# Mutational analysis of a minibinder against a CopG domain protein

The target was a ribbon-helix-helix CopG domain-containing protein from Acidobacteriota. Its binding site was a mostly helical, leucine-rich surface, interspersed with aromatic and charged side chains.

Target sequence: MIDAASTIEQRLAPVRGREQRSRSVATRFTRAEESLLLQAARAKGKNLREWAREVLLSAASDSASKEADPLFTEVQALRLLLVNTLEPLLRGEKMTPEQFREMLRYVKTNKHKAASDALTSYMQKGVDQP

Starting binder, with 75 residues and two helices: DKLEELKRIYLVLEDDQEEFEEIIEILQEALEKKDDDDDDEDLKILLPIAKKAVKITKKALKKIRKELKKEMKKQ

Predicted complex (target, then binder):
Amino acid sequence: MIDAASTIEQRLAPVRGREQRSRSVATRFTRAEESLLLQAARAKGKNLREWAREVLLSAASDSASKEADPLFTEVQALRLLLVNTLEPLLRGEKMTPEQFREMLRYVKTNKHKAASDALTSYMQKGVDQP
Amino acid sequence: DKLEELKRIYLVLEDDQEEFEEIIEILQEALEKKDDDDDDEDLKILLPIAKKAVKITKKALKKIRKELKKEMKKQ
Repeated sequence: MIDAASTIEQRLAPVRGREQRSRSVATRFTRAEESLLLQAARAKGKNLREWAREVLLSAASDSASKEADPLFTEVQALRLLLVNTLEPLLRGEKMTPEQFREMLRYVKTNKHKAASDALTSYMQKGVDQP
Repeated sequence: DKLEELKRIYLVLEDDQEEFEEIIEILQEALEKKDDDDDDEDLKILLPIAKKAVKITKKALKKIRKELKKEMKKQ
């Protein structure tokens, strides 16, 4: 699979090899972006090609799950909203319209992190690692 | 592993559905006890949101069950 995909990408892209973004993306790094990628690869003791391959394969596994399930993310957003608004109300606190708008912004900003944290929490419950 | 990831998503959604149903019960009890004072408005806003959360969670569970069946056939 990797060999066939790499061959097709090389024929479709006028590029220098498999280390570069191939299919619909030529090299589109700013200097700052390239420096970050090289630094990340060096931090792991790998050349850019090895590091990029690992990151892309890992991201493809995770991204397909996250991006293929927007309903899961929306459930987490609703959970964030309900928990954070209900708790003050149960204490007898009132929420101003400004506080509610801030809460909506917080939820919108944090729903992806909440989704990731929820799945990580289940991993930790299932595997108790030293 | 895709199968294990789907199982985790399913378990989280089941917990979320139970939590949302509990929140609905809390809100319904609070609305039953209240006169029509200021406290009711906040609770009246949250109740339909909690009901929507249950509806969306059920839709998500239905989708994940289909994906689990599909993935289990590959096994």

All structures and changes in binding were computed from modelled complexes, and none was measured. Each round mutated the best design so far, called the template.

## The leucine patch and aromatic cluster

Round 1 introduced Asp39Trp/Leu46Thr into the binder's second helix. Asp39 had formed a salt bridge with target Lys94, and Leu46 had rested against target Thr85, Leu86 and Leu89. Predicted binding was weaker. Trp39 reached target Leu89, but Thr46 only grazed the leucine patch, so either the lost charge pair or the thinner packing could have been responsible.

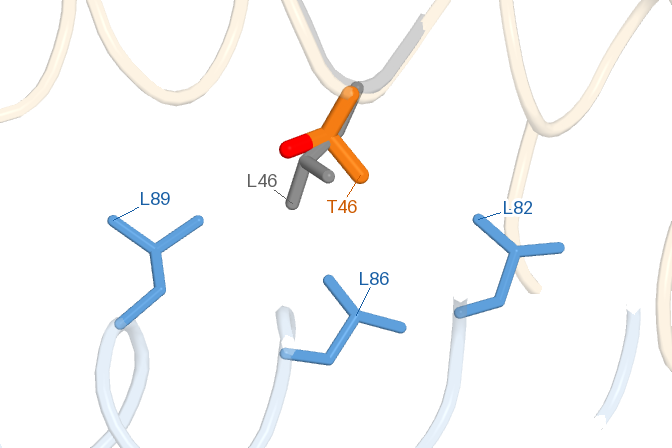
Leu46Thr near target Leu82, Leu86 and Leu89, with the old side chain overlaid in gray, the new one in orange and target residues in blue. Only one of the repeated predictions is pictured each time, with dashes for its possible hydrogen bonds; the discussion ignores those that don't recur across predictions.

Round 2 tested Ile9Lys/Leu43Phe. In the first helix, Ile9 had touched target Phe72 and Leu119, while Leu43, in the second, had no stable partner. Predicted binding improved, and this design became the template. Lys9 kept both contacts, Phe43 met target Leu89, and binder Asp38 paired with target Lys94. The ring's added hydrophobic coverage plausibly helped, although neither mutation was tested alone.

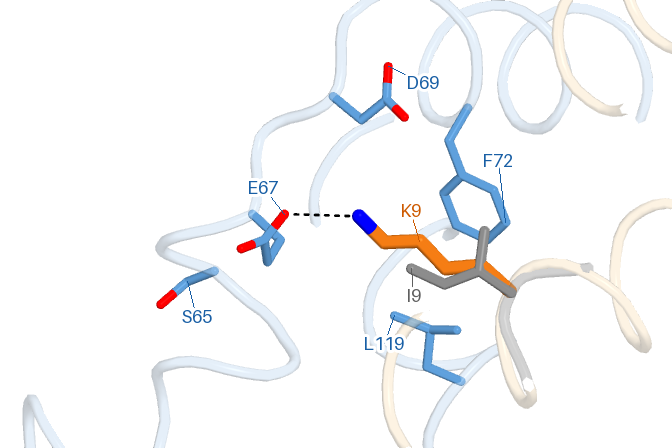
Ile9Lys beside target Asp69, Phe72 and Leu119.

## Around target Arg79 and Tyr122

Round 3 placed Asp16Gly/Glu19Asp/Leu27Asn in the first helix. Both acids had formed salt bridges with target Arg79, Asp16 had also engaged target Val75 and Gln76, and Leu27 had brushed target Leu86. Computed binding went down. Asp19 kept its bridge and Asn27 its marginal contact, whereas Gly16 scarcely reached Arg79. Removal of the Asp16 side chain was a likely cost, as was glycine's low helix propensity.

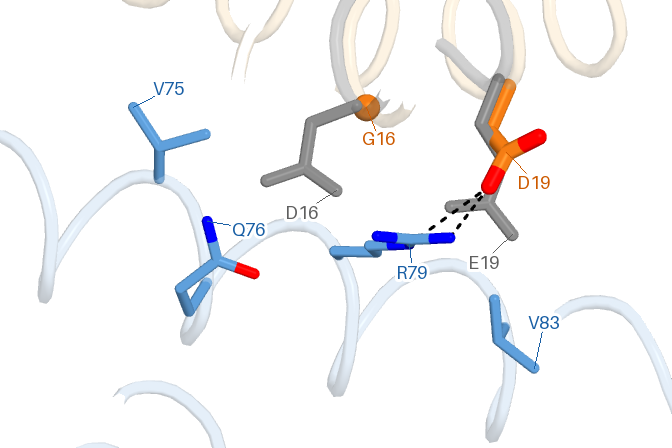
Asp16Gly/Glu19Asp opposite target Val75, Gln76 and Arg79.

In round 4, Leu11His/Ile64Leu replaced a leucine that lay against target Tyr122, with a backbone hydrogen bond to it, and an isoleucine that skimmed target Asp69. Predicted binding was essentially unchanged, and the template was kept. His11 preserved the packing without the hydrogen bond and Leu64 made no lasting contact, suggesting that the lost interactions mattered little.

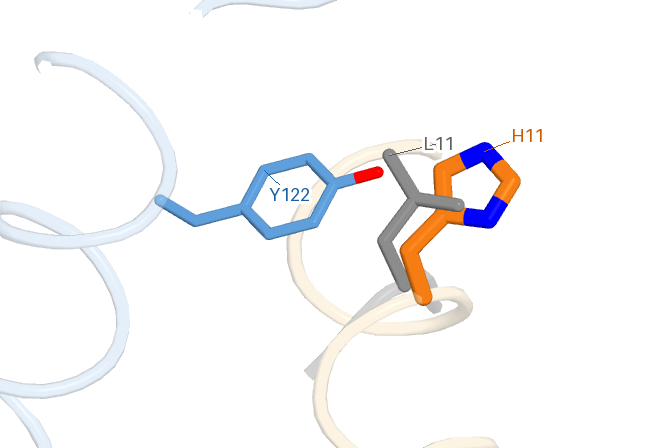
Leu11His next to target Tyr122.

Round 5 combined Glu5Ser/Glu19Leu/Leu46Ile. Glu5 had no regular partner, Glu19 had paired with target Arg79, and Leu46 had covered the leucine patch. Computed binding held about level, leaving the template in place. Leu19 still leaned on Arg79, while Ile46 touched the patch only lightly. The salt bridge from position 19 seemed dispensable, perhaps because binder Asp16 supplied another.

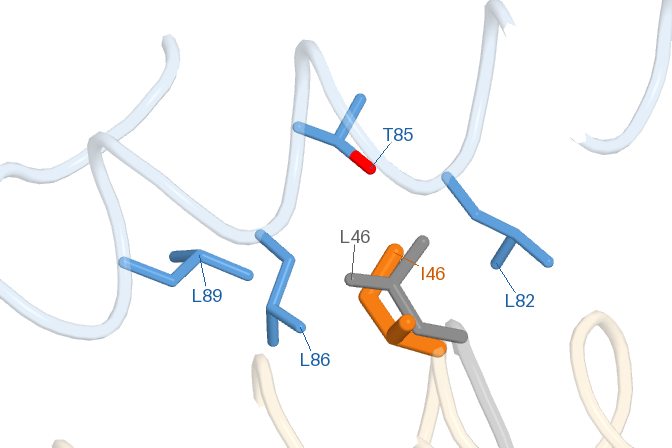
Leu46Ile among target Leu82, Thr85, Leu86 and Leu89.

## The centre of the site and its flanks

Round 6 applied Lys2Arg/Leu11Tyr/Ala50Arg. Lys2 had been outside the interface, Leu11 against target Tyr122, and Ala50 against target Leu82. Predicted binding was much weaker. The complex could not be modelled reliably, so no contacts explained the loss. A long, charged arginine may have fitted poorly against Leu82, although Tyr11 could have contributed.

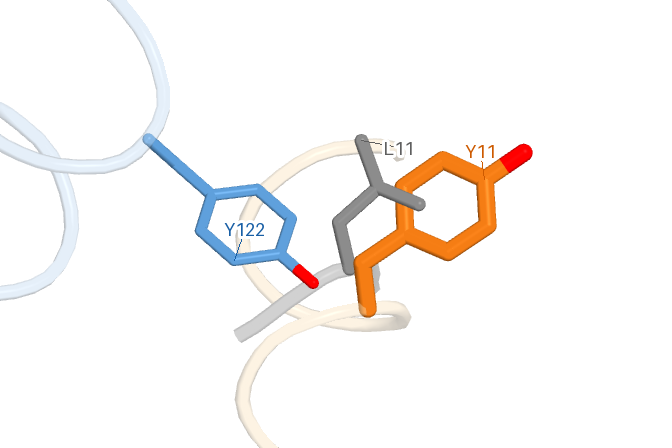
Leu11Tyr with target Tyr122.

Round 7 paired Glu5Pro/Phe20Trp. Glu5 lacked a consistent contact, whereas Phe20 had nestled among target Val75, Leu78, Arg79 and Leu82. Predicted binding was reduced. Trp20 retained only Arg79 and Leu82, and binder Ala50 lost its contact with Leu82. The larger ring may have disturbed the central packing, and proline may have strained the first helix.

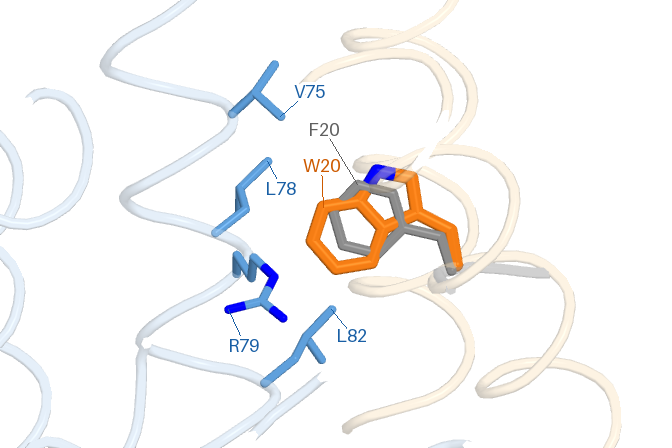
Phe20Trp, with the old binder overlaid, among target Val75, Leu78, Arg79 and Leu82.

## The face under the second helix

In round 8, Asp42Tyr/Phe43Trp enlarged two residues that had touched target Leu89. Predicted binding stayed about the same, and neither mutation was retained. Tyr42 additionally reached target Met95 and Trp43 target Leu90, but binder Phe20, Ile26 and Asp38 each lost an interaction, possibly cancelling the gains.

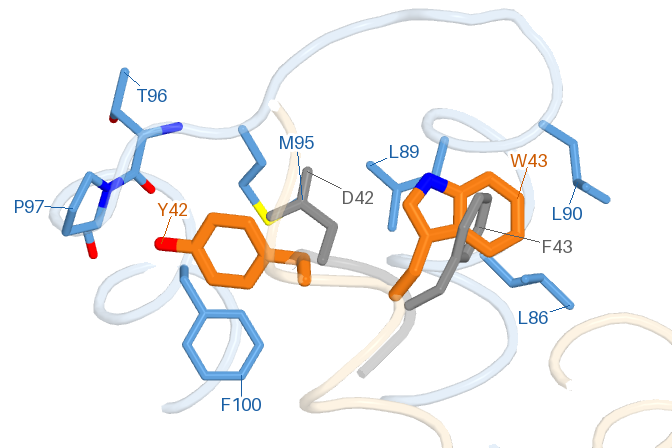
Asp42Tyr/Phe43Trp near target Leu89, Leu90 and Met95.

Round 9 tested Glu5Asp/Leu46Glu, altering the unengaged Glu5 and the leucine that lay on target Thr85, Leu86 and Leu89. Computed binding hardly moved, and the template stood. Glu46 lay along target Leu82 and Leu89 and hydrogen-bonded to Thr85, which may have compensated for placing a charge beside leucines.

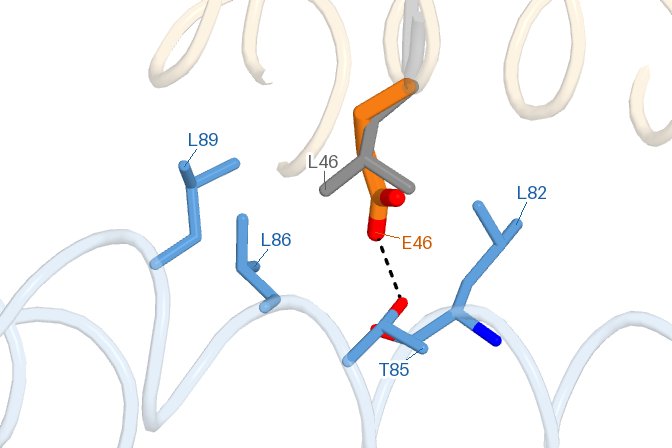
Leu46Glu, with the old binder overlaid, beside target Leu82, Thr85, Leu86 and Leu89.

Round 10 introduced Pro48Ser/Ile56Lys. Pro48 had no stable contact, and Ile56 had adjoined target Glu74. Predicted binding was effectively unchanged, so the mutations were dropped. Ser48 remained off the interface, and Lys56 settled against target Leu78 without pairing with Glu74, apparently trading one packing contact for another.

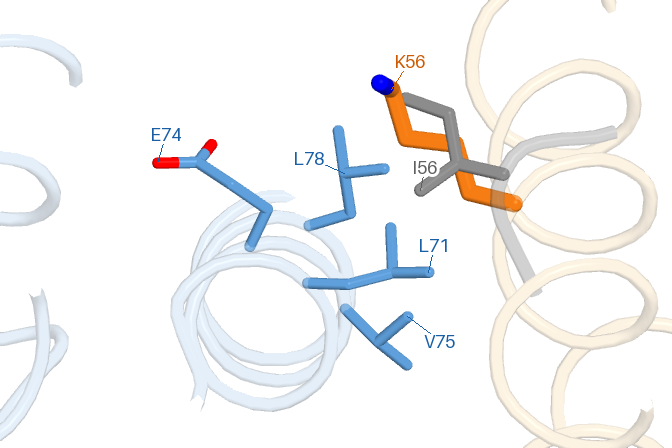
Ile56Lys near target Leu71, Glu74, Val75 and Leu78.

## Hydrophobic contacts and their charged neighbours

Round 11 combined Leu11Pro/Leu13Asp/Asp38Tyr. Leu11 had touched target Tyr122, Leu13 had covered target Phe72 and Val75, and Asp38 had paired with target Lys94. Computed binding fell sharply, and no dependable arrangement of the complex emerged. A proline within a helix, a charge facing hydrophobic residues and a deleted salt bridge were all plausible causes.

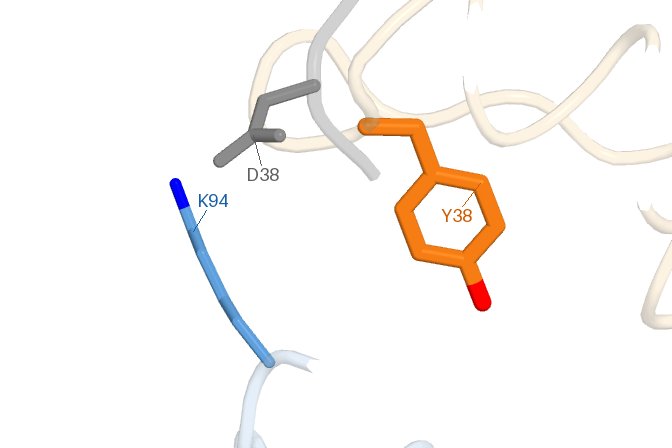
Asp38Tyr near target Lys94, with the variant superimposed on the template's pose.

In round 12, Glu19Thr/Ala50Glu changed the binder's partners for target Arg79 and Leu82, respectively. Predicted binding was weaker. Both new residues touched those partners, but Thr19 formed no salt bridge, and binder Asp15 switched from target Tyr122 to Arg79. Since losing that bridge had been tolerated in round 5, the larger, charged residue at position 50 was a reasonable suspect, alongside threonine's poor fit in helices.

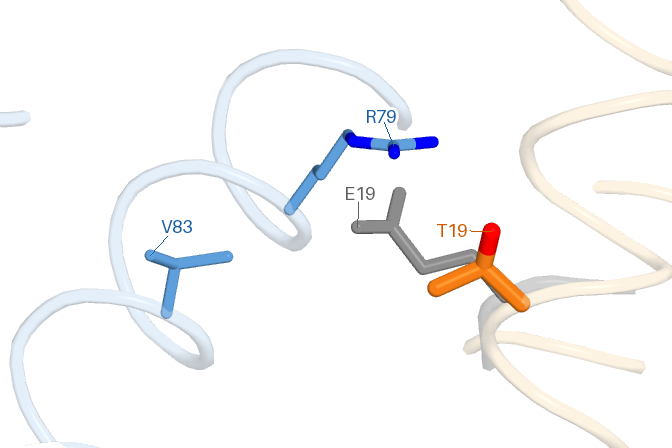
Glu19Thr opposite target Arg79 and Val83.

Round 13 applied Asp39Leu/Ile56Gln. In the template, Asp39 only brushed target Lys94, and Ile56 rested on target Glu74. Predicted binding was stronger, and both mutations were carried forward. Leu39 fitted against the target loop at Gly92 and Lys94, and binder Asp42 gained a hydrogen bond to the backbone of target Met95. Gln56 hydrogen-bonded to Glu74, which Lys56 had not done, and touched target Leu78. A closer fit at either site could have produced the gain.

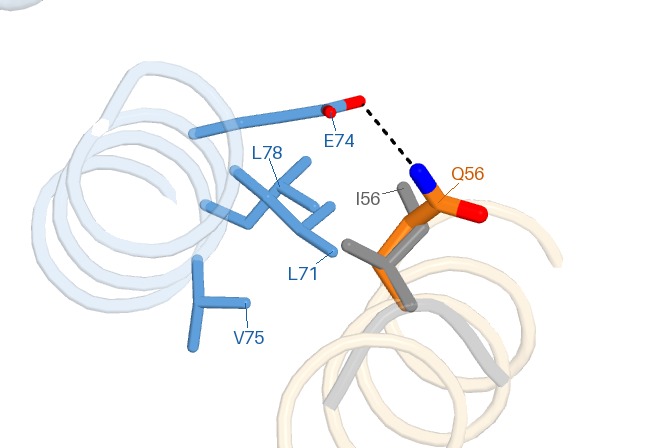
Ile56Gln among target Leu71, Glu74, Val75 and Leu78.

## The face under the first helix

Round 14 tested Lys9Ala/Leu11Lys. Lys9 by then paired with target Asp69 besides touching target Phe72 and Leu119, and Leu11 lay on target Tyr122. Computed binding showed no clear change, and the template was kept. Ala9 retained only Phe72, Lys11 still met Tyr122, and binder Lys63 took over the bridge to Asp69, perhaps offsetting the loss.

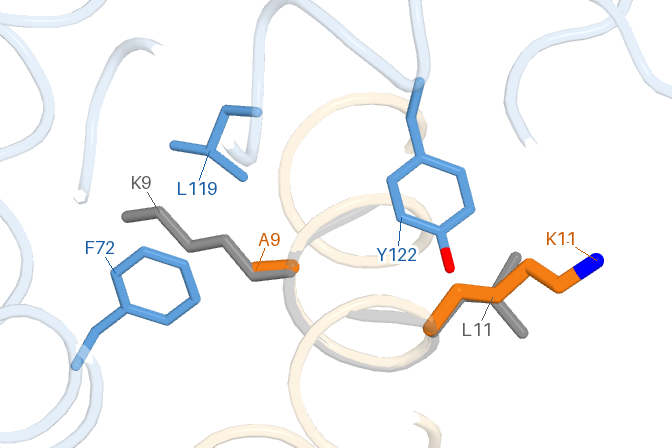
Lys9Ala/Leu11Lys, with the old binder overlaid, near target Phe72, Leu119 and Tyr122.

Round 15 introduced Val12Ile/Ala30Gln/Asp42Asn. Val12 had sat among target Phe72, Ala118 and Tyr122, Ala30 had no regular partner, and Asp42 had engaged target Leu89 and Met95. Computed binding went up, giving a new template. Ile12 exchanged Ala118 for target Leu119, Gln30 reached target Leu90, and Asn42 preserved the hydrogen bond to the Met95 backbone. Fuller packing and a longer interface probably helped, but the contributions could not be separated.

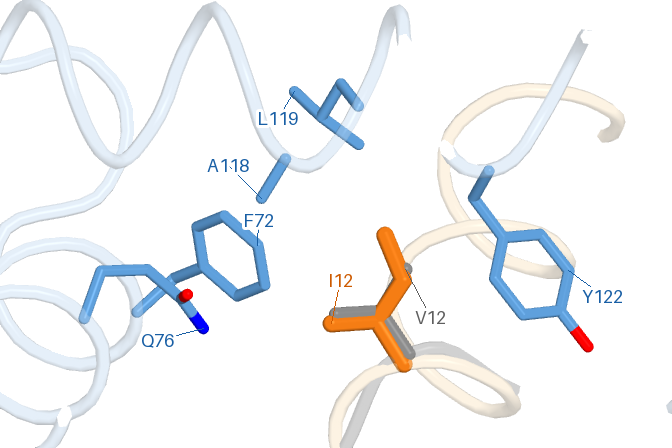
Val12Ile amid target Phe72, Ala118, Leu119 and Tyr122.

In round 16, Ile23Met/Lys52Tyr replaced an isoleucine resting on target Leu86 and a lysine that grazed target Glu74 and Leu78. Predicted binding was about unchanged, and the mutations were not adopted. Met23 added target Leu82 and Val83, while Tyr52 hydrogen-bonded to Glu74 and covered Leu78. Binder Asp15 lost a salt bridge with target Lys125, but the contacts did not clearly explain the lack of gain.

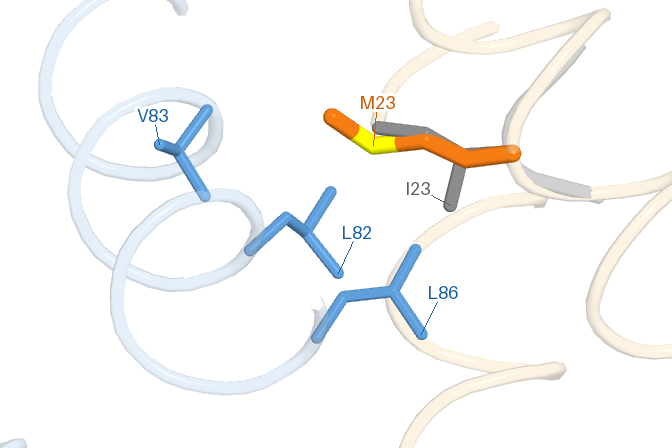
Ile23Met beside target Leu82, Val83 and Leu86.

## The whole interface

The best design came from round 15 and carried Ile9Lys/Val12Ile/Ala30Gln/Asp39Leu/Asp42Asn/Leu43Phe/Ile56Gln. Its predicted binding was far stronger than that of the starting binder, and its interface was modelled with confidence.

Final sequence: DKLEELKRKYLILEDDQEEFEEIIEILQEQLEKKDDDDLDENFKILLPIAKKAVKQTKKALKKIRKELKKEMKKQ

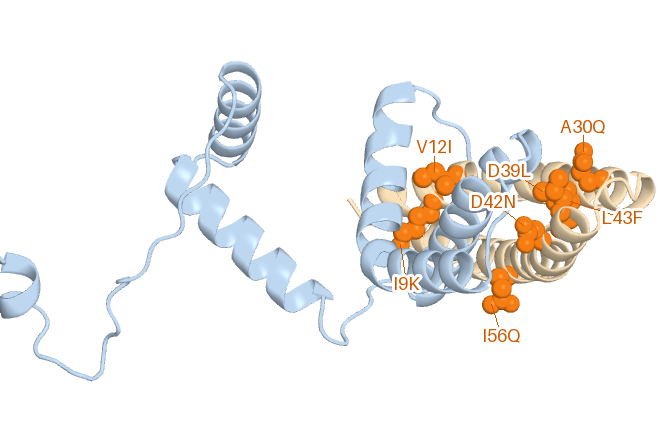
The final complex, with the target in pale blue, the binder in pale orange and the mutated side chains as orange spheres.

Overall, the predictions favored a continuous hydrophobic face on the binder: Ile12 and Leu13 at target Phe72, Phe20 and a small Ala50 at target Leu82, and Phe43 and Leu46 at target Leu89. Around it, they favored Asp16 facing target Gln76 and Arg79, Gln56 bonding to target Glu74, Gln30 reaching target Leu90, and Leu39 and Asn42 against the target loop. Binder position 9 accepted lysine or alanine, position 11 histidine or lysine, position 19 leucine, and position 46 isoleucine or glutamate.

The predictions disfavored binders with large charged residues at position 50, tryptophan at 20, glycine at 16, aspartate at 13, proline in the first helix, or Trp39 together with Thr46. Because mutations were always tested in combination, these preferences remained inferences.